Nanobody variants against a RelE/StbE family toxin

The target was a RelE/StbE family addiction module toxin from a Hyphomonadaceae bacterium, possibly one domain of it: MKILWLESAYLDLIGQIDFIATQNPNAAIGQLEVIENAVDNLSHFPEIGRPRRVASTRELIIQSSPLIVVYRYKPRKKVVQIIRVLHGKQNYPK

The starting binder was a nanobody (VHH) of 119 residues: QVQLVESGGGLVQAGGSLRLSCAASGSGFIIIKSGWYRQAPGKQRELVAAILALGSTFYADSVKGRFTISRDNAKNTVYLQMNSLKPGDTAVYYCNLVAIPGGTLGSYWGQGTQVTVSS

Computed backbone of the complex, before any changes:
């Protein structure tokens, strides 16, 4: 299963991780590792995220992180597309 | 793919300085984190210093005030300036990059460079 990061997603990741770093650099490094591992797990279990109202999209809730990964699973293409990385109280427009 | 080559290690007396370099091959990749880890014999690899995409830095408490991480984006190179070296800094130092070449997030590592600090 291939994991592809859209531009919106990696820009989100950069901004979220750097914001955490302004408060606690060690926490920022830890959160980056948590996100890396959680997203990598989608290559094996692409349906573990809960479905959202936008078709084919899911959100991955990460118990050890305030960050939520929004992704799309395309089973025929064997691809997971990472769309957004949001703070837990954020939603993106439909 | 991203390949990393470390240089600048060696033998130095306590109180001395070394500058490690890590050159990344390739182009067009987005770097999320550049960092240096170290591993002494019989110990687990530990993060020494990191610099994030927007410039925030991290230092382990054991090296804070003595080591400085920096990068040259034009050369795709990250540096670790190590001052006031102590025998406890003896380890193999590894460069690490977290990057998104071609849209795929990956963690990339160099081969390691030995730093030995004698008393």

The site combined a helical face of the target, from Y10 to E36, with a strand from K2 to W5. The helices offered hydrophobic side chains, including I14, I17, I29 and L32, alongside the acidic D18 and E36. The binder's CDR1 and CDR2 lay against the helices, while CDR3 also reached the strand. Numbering is sequential along each chain and follows no antibody scheme.

All structures and effects on binding described here came from computation, not from experiment. Each variant was compared with its parent, the best design up to that point. Mutations always refer to the binder.

Variant 1. A53->W with S56->Y gave a much poorer predicted binder. In CDR2, W53 met target I14 as alanine had, and Y56 lay against target A21 and T22, where serine had only grazed D18 and A21. However, binder L54 lost target I14 and binder I100 lost target W5, suggesting that the added bulk disturbed the fit.

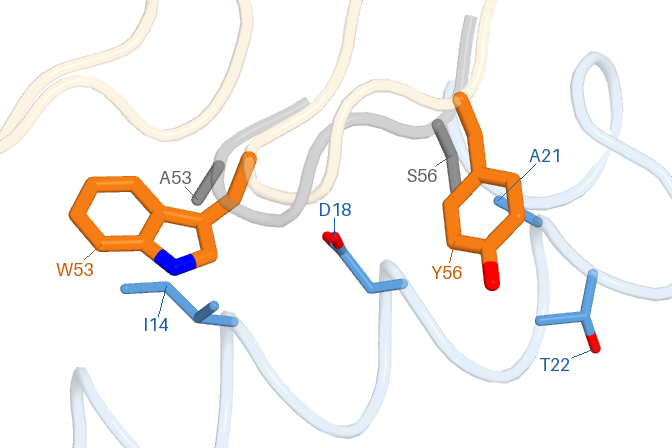
A53->W and S56->Y with target I14, D18, A21 and T22, showing old side chains in gray, new ones in orange and target residues in blue. The close-ups each come from a single predicted structure, whose polar contacts are dashed; the text goes by what most predictions agree on, which may be fewer bonds.

Variant 2. K33->D and L105->Y were expected to reduce affinity sharply. In CDR1, lysine had packed against target I29 and L32, but the shorter aspartate reached only L32, and binder I32 lost target L13. Binder Y105 kept leucine's partners, target W5 and E36. A carboxylate probably suited the hydrophobic patch poorly, though neither mutation was tested alone.

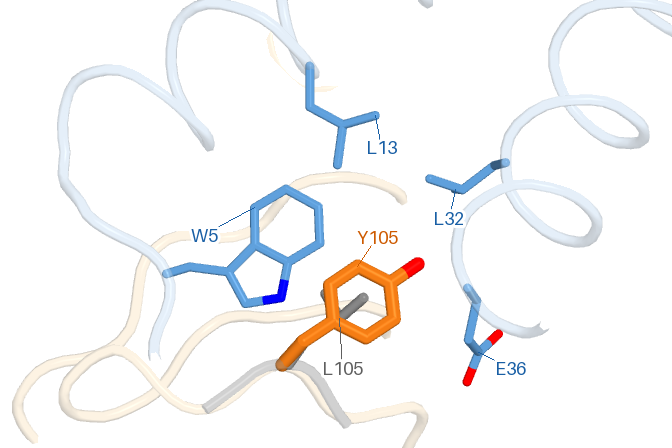
L105->Y with target W5, L13, L32 and E36.

Variant 3. G55->P plus L105->I made a far poorer predicted binder. In the parent, G55 brushed target D18 and L105 rested on target W5 and E36. The variant could not be placed reliably on the target, so its contacts offered no explanation.

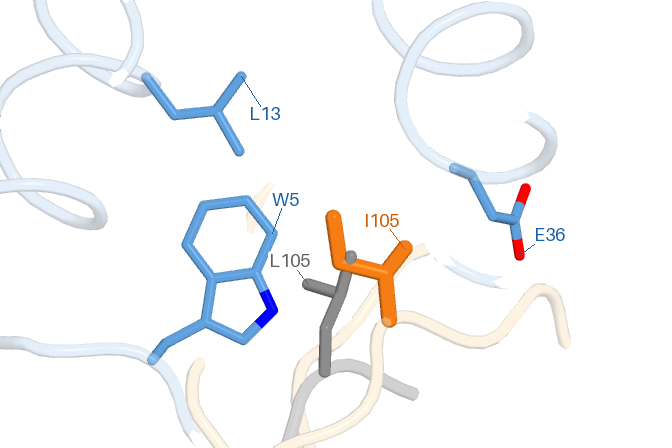
L105->I with target W5, L13 and E36.

Variant 4. With K33->S and L54->R, affinity was expected to fall. Binder S33 lost target I29 and scarcely reached L32. Binder R54 still lay on target I14 and D18, but without the backbone hydrogen bond to D18. New hydrogen bonds from CDR3 to target I3 and E36 apparently did not compensate.

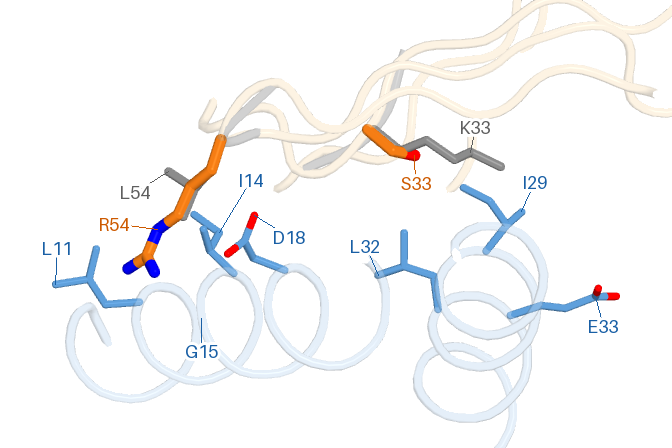
K33->S and L54->R with target I14, D18, I29 and L32.

Variant 5. L52->Y and T104->W produced a much poorer predicted binder. Y52 kept leucine's contact with target I17, added A21 and A28, and hydrogen-bonded to the target backbone at P25 and I29. W104 settled on target K2 and I3, which threonine had only skimmed. Binder K33 lost target I29, but the contacts otherwise did little to explain the drop.

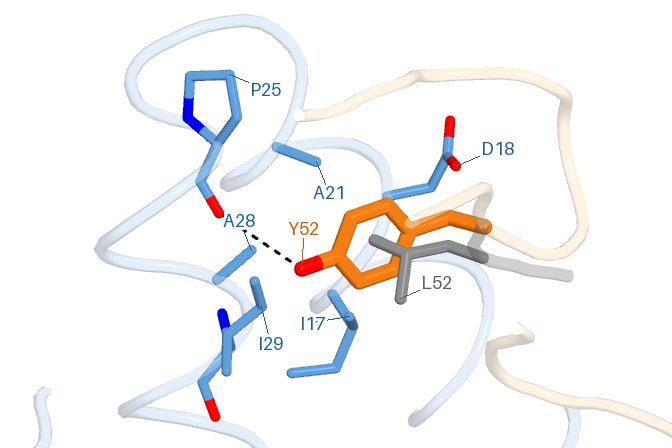
L52->Y among target I17, A21, P25, A28 and I29.

Variant 6. I30->V with L105->F left predicted affinity about the same, and the parent was retained. V30 still met target Y10, while F105 kept target W5 and E36 and added L32. Both positions seemed to tolerate these hydrophobic replacements.

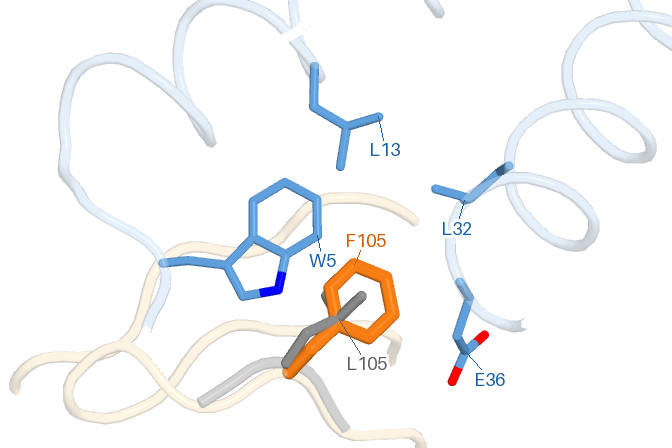
L105->F with target W5, L13, L32 and E36.

Variant 7. F58->I, V98->L and G106->L together gave a better predicted binder, which became the parent. L98 reached target L32 as well as valine's partner, E36. I58 held target P25 and I29 but gave up N26, and binder I32 lost target L13. Position 106 made no lasting contact before or after. The longer side chain at 98 may have filled hydrophobic space, but its share was not isolated.

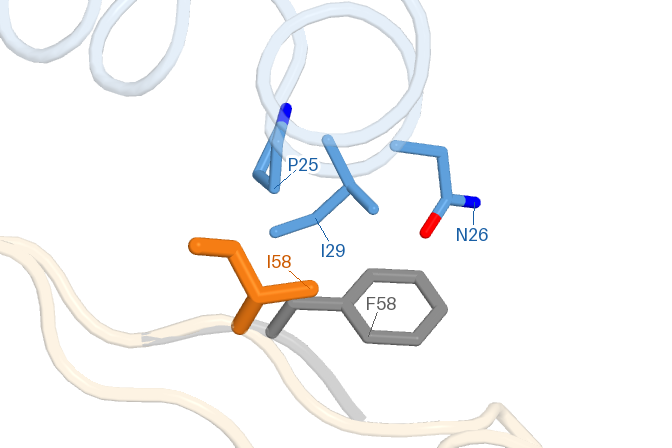
F58->I beside target P25, N26 and I29.

Variant 8. I32->W and G103->Y were expected to reduce affinity greatly. Binder I32 had sat against target I14 and L32, and G103 had formed a backbone-to-backbone hydrogen bond with target W5. No trustworthy pose emerged, so crowding by the large rings remained a guess.

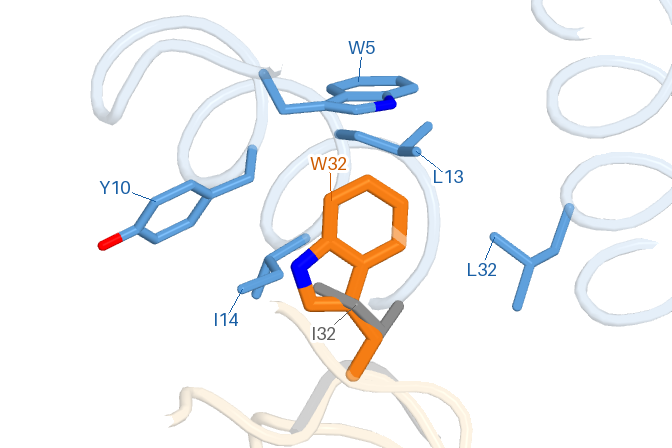
I32->W with target W5, Y10, L13, I14 and L32.

Variant 9. Combining I32->V, G103->N and L105->Y yielded a far poorer predicted binder. The smaller V32 lost target I14 and only brushed L13 and L32, and binder L98 also lost target L32. N103 kept the backbone bond to target W5 and added packing there, while Y105 retained target W5 and E36. Looser packing on the helices was a plausible cause.

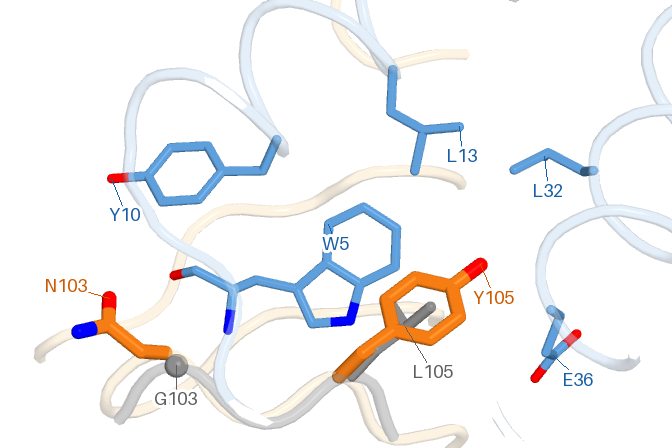
G103->N and L105->Y with target W5, Y10, L32 and E36.

Variant 10. L52->I with G102->A was expected to reduce affinity. I52 touched target D18 in addition to I17, and A102, like glycine, hardly met target L4. These small differences did not account for the result.

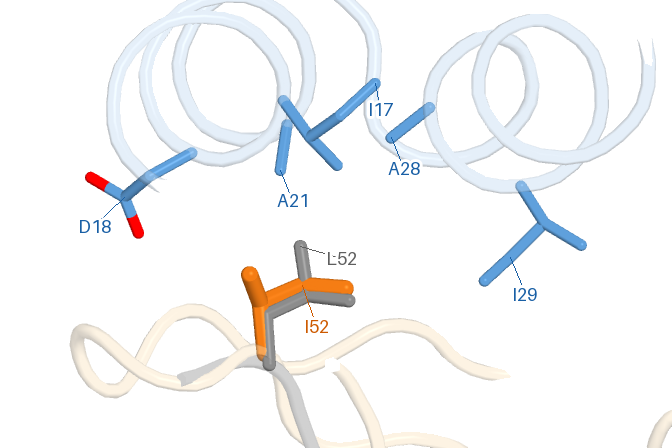
L52->I with target I17, D18 and A21.

Variant 11. G28->V, L54->R and I58->V made no clear difference to predicted affinity and were not kept. Binder position 28 still had no stable partner, R54 preserved packing on target I14 and D18, and V58 added target N26 to P25 and I29. Binder I32 regained target L13, while S56 lost the hydrogen bond it made to target D18 in the parent.

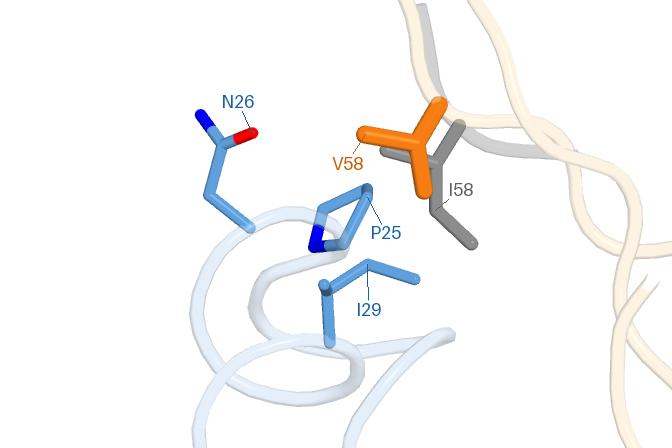
I58->V beside target P25, N26 and I29.

Variant 12. After L52->V and I100->L, predicted binding was essentially unchanged, and the parent stayed. V52 kept target I17 and added D18, L100 covered target W5 and Y10 as isoleucine had, and binder I32 picked up target L13. Similar aliphatic side chains appeared to do the same job.

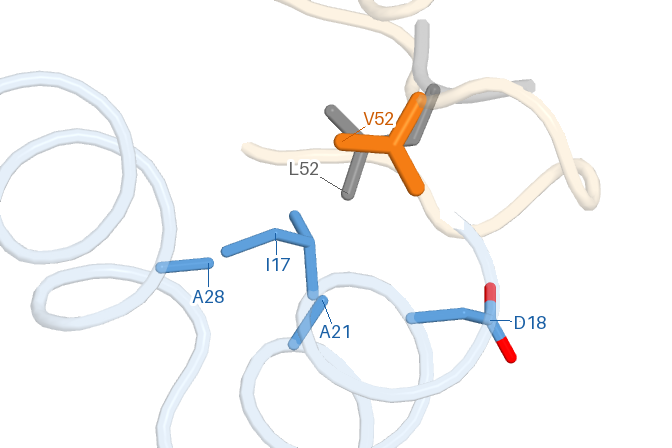
L52->V with target I17, D18, A21 and A28.

Variant 13. S56->Y and L98->S resulted in a much poorer predicted binder. Y56 exchanged the hydrogen bond to target D18 for packing on A21 and T22. S98 hydrogen-bonded to target E36 but lost leucine's packing on L32 and E36. Gains elsewhere, including a hydrogen bond from binder Y37 to target E33, seemingly could not offset these losses.

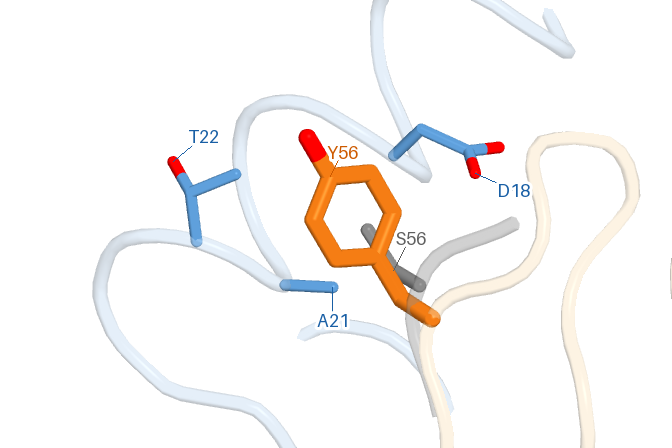
S56->Y beside target D18, A21 and T22.

Variant 14. L54->I plus I58->E was expected to weaken binding severely. In the parent, L54 lay on target I14 and D18, and I58 on target P25 and I29. A charge on that second, nonpolar patch could have been costly, but the modelled pose was too uncertain to tell.

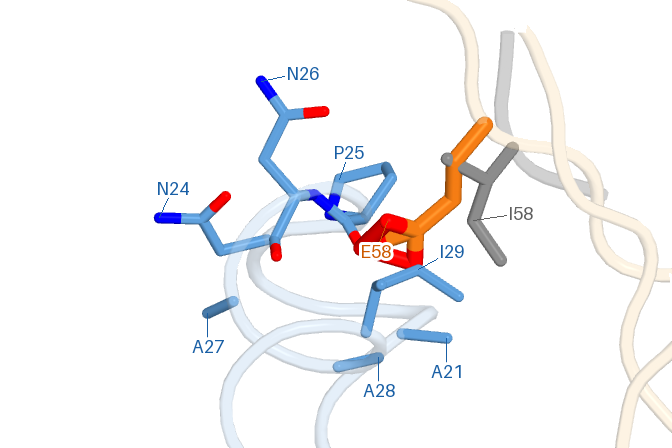
I58->E with target P25, N26 and I29.

Variant 15. S56->R and S107->R were expected to enhance affinity, and both were carried forward. R56 replaced serine's hydrogen bond to target D18 with a salt bridge and also lay along A21 and T22. R107 formed a salt bridge with target E36, where serine had lacked a steady partner. Tyrosine at 56 had also reached target A21 and T22, so charge pairing seemed the likelier benefit, although the arginines were only tested together.

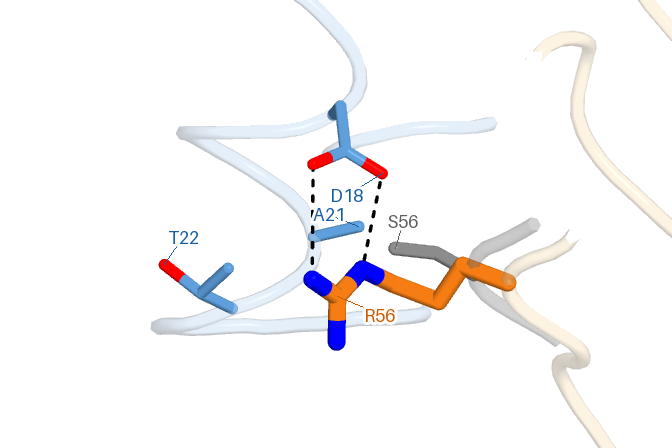
S56->R beside target D18, A21 and T22.

Variant 16. I30->S, L52->Y and G103->I gave a far poorer predicted binder. S30 still touched target Y10, and I103 kept the backbone bond to target W5 while adding L4. Y52 spread from target I17 to A21, A28, I29 and L32, again hydrogen-bonding to the target backbone. The richer contacts left the outcome unexplained, though the larger side chains may have strained the fit.

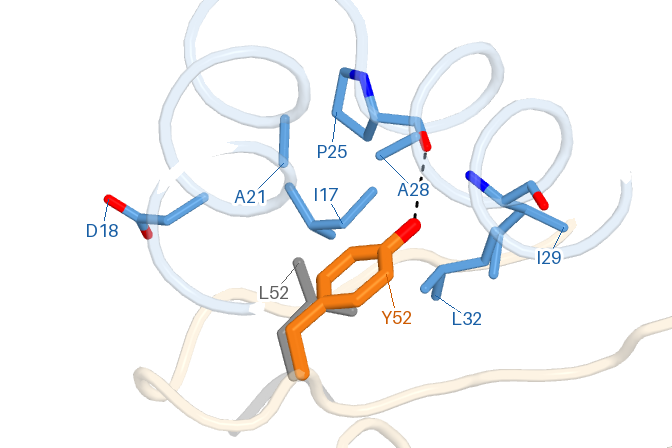
L52->Y among target I17, A21, P25, A28, I29 and L32.

Variant 17. For T104->L with L105->A, a large loss of affinity was predicted. L104 only grazed target W5, much as threonine had grazed I3 and L4. A105 kept target E36 but no longer reached W5, suggesting that the indole ring needed a larger hydrophobic partner.

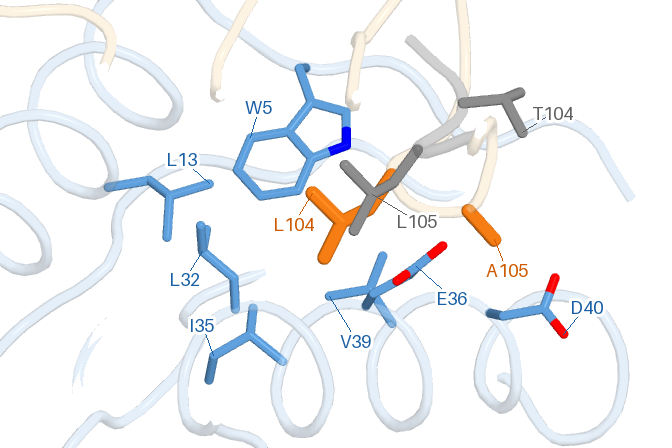
T104->L and L105->A with target W5, L32 and E36, the old binder laid onto the new pose.

Variant 18. P101->V and T104->E made a better predicted binder, and both were kept. Binder position 101 had no persistent contact in either form. E104 packed against target K2, whereas threonine had only brushed I3 and L4. Opposite charges may have helped, although no salt bridge was seen, and replacing proline may also have relaxed the loop.

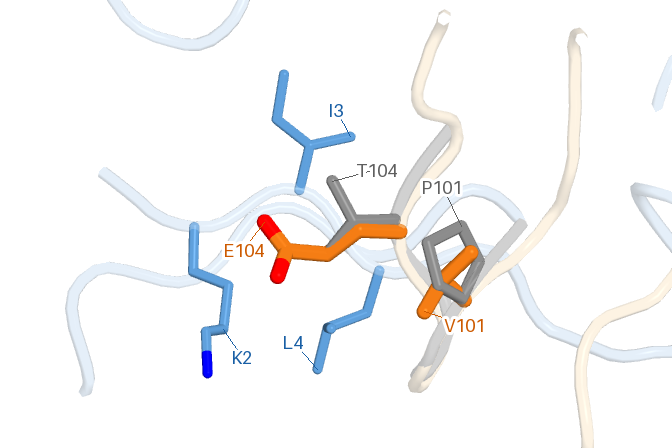
P101->V and T104->E with target K2, I3 and L4.

Variant 18 was the best design overall, a far better predicted binder than the start, with a confidently modelled interface. It carried S56->R, F58->I, V98->L, P101->V, T104->E, G106->L and S107->R.

Final sequence: QVQLVESGGGLVQAGGSLRLSCAASGSGFIIIKSGWYRQAPGKQRELVAAILALGRTIYADSVKGRFTISRDNAKNTVYLQMNSLKPGDTAVYYCNLLAIVGGELLRYWGQGTQVTVSS

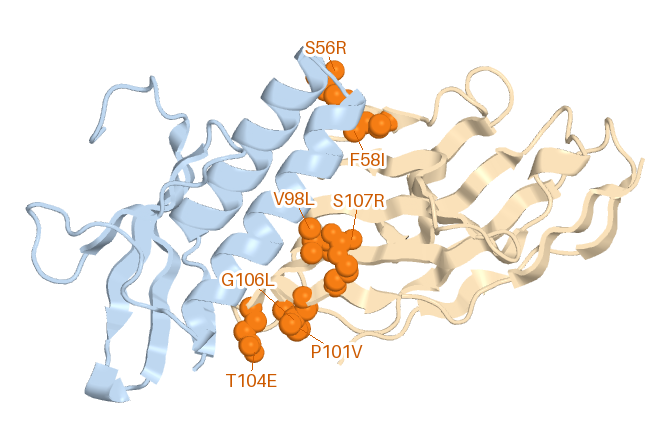
The final complex, with the target pale blue, the binder pale orange and side chains that differ from the start as orange spheres.

The predictions favored mostly medium-sized aliphatic side chains over the target's helices. Binder I32, A53 and L54 covered target I14, and binder L52 met target I17. Binder K33, L47 and I58 shared target I29, while binder I32, K33 and L98 shared target L32. Binder I30, I100 and L105 covered the aromatic patch of target Y10 and W5, with binder G103 hydrogen-bonded to the strand's backbone. Around this core, complementary charges were favored: arginines at 56 and 107 for target D18 and E36, and possibly glutamate at 104 near target K2.

The predictions disfavored variants with tyrosine at binder positions 52, 56 or 105, a replacement for I32, K33 or G103, or a loss of hydrophobic bulk through I58->E, L98->S or L105->A. Because mutations always came in combinations, these preferences remained inferences. Extra contacts alone were a poor guide, and the favored designs preserved the hydrophobic core while matching the charges around it.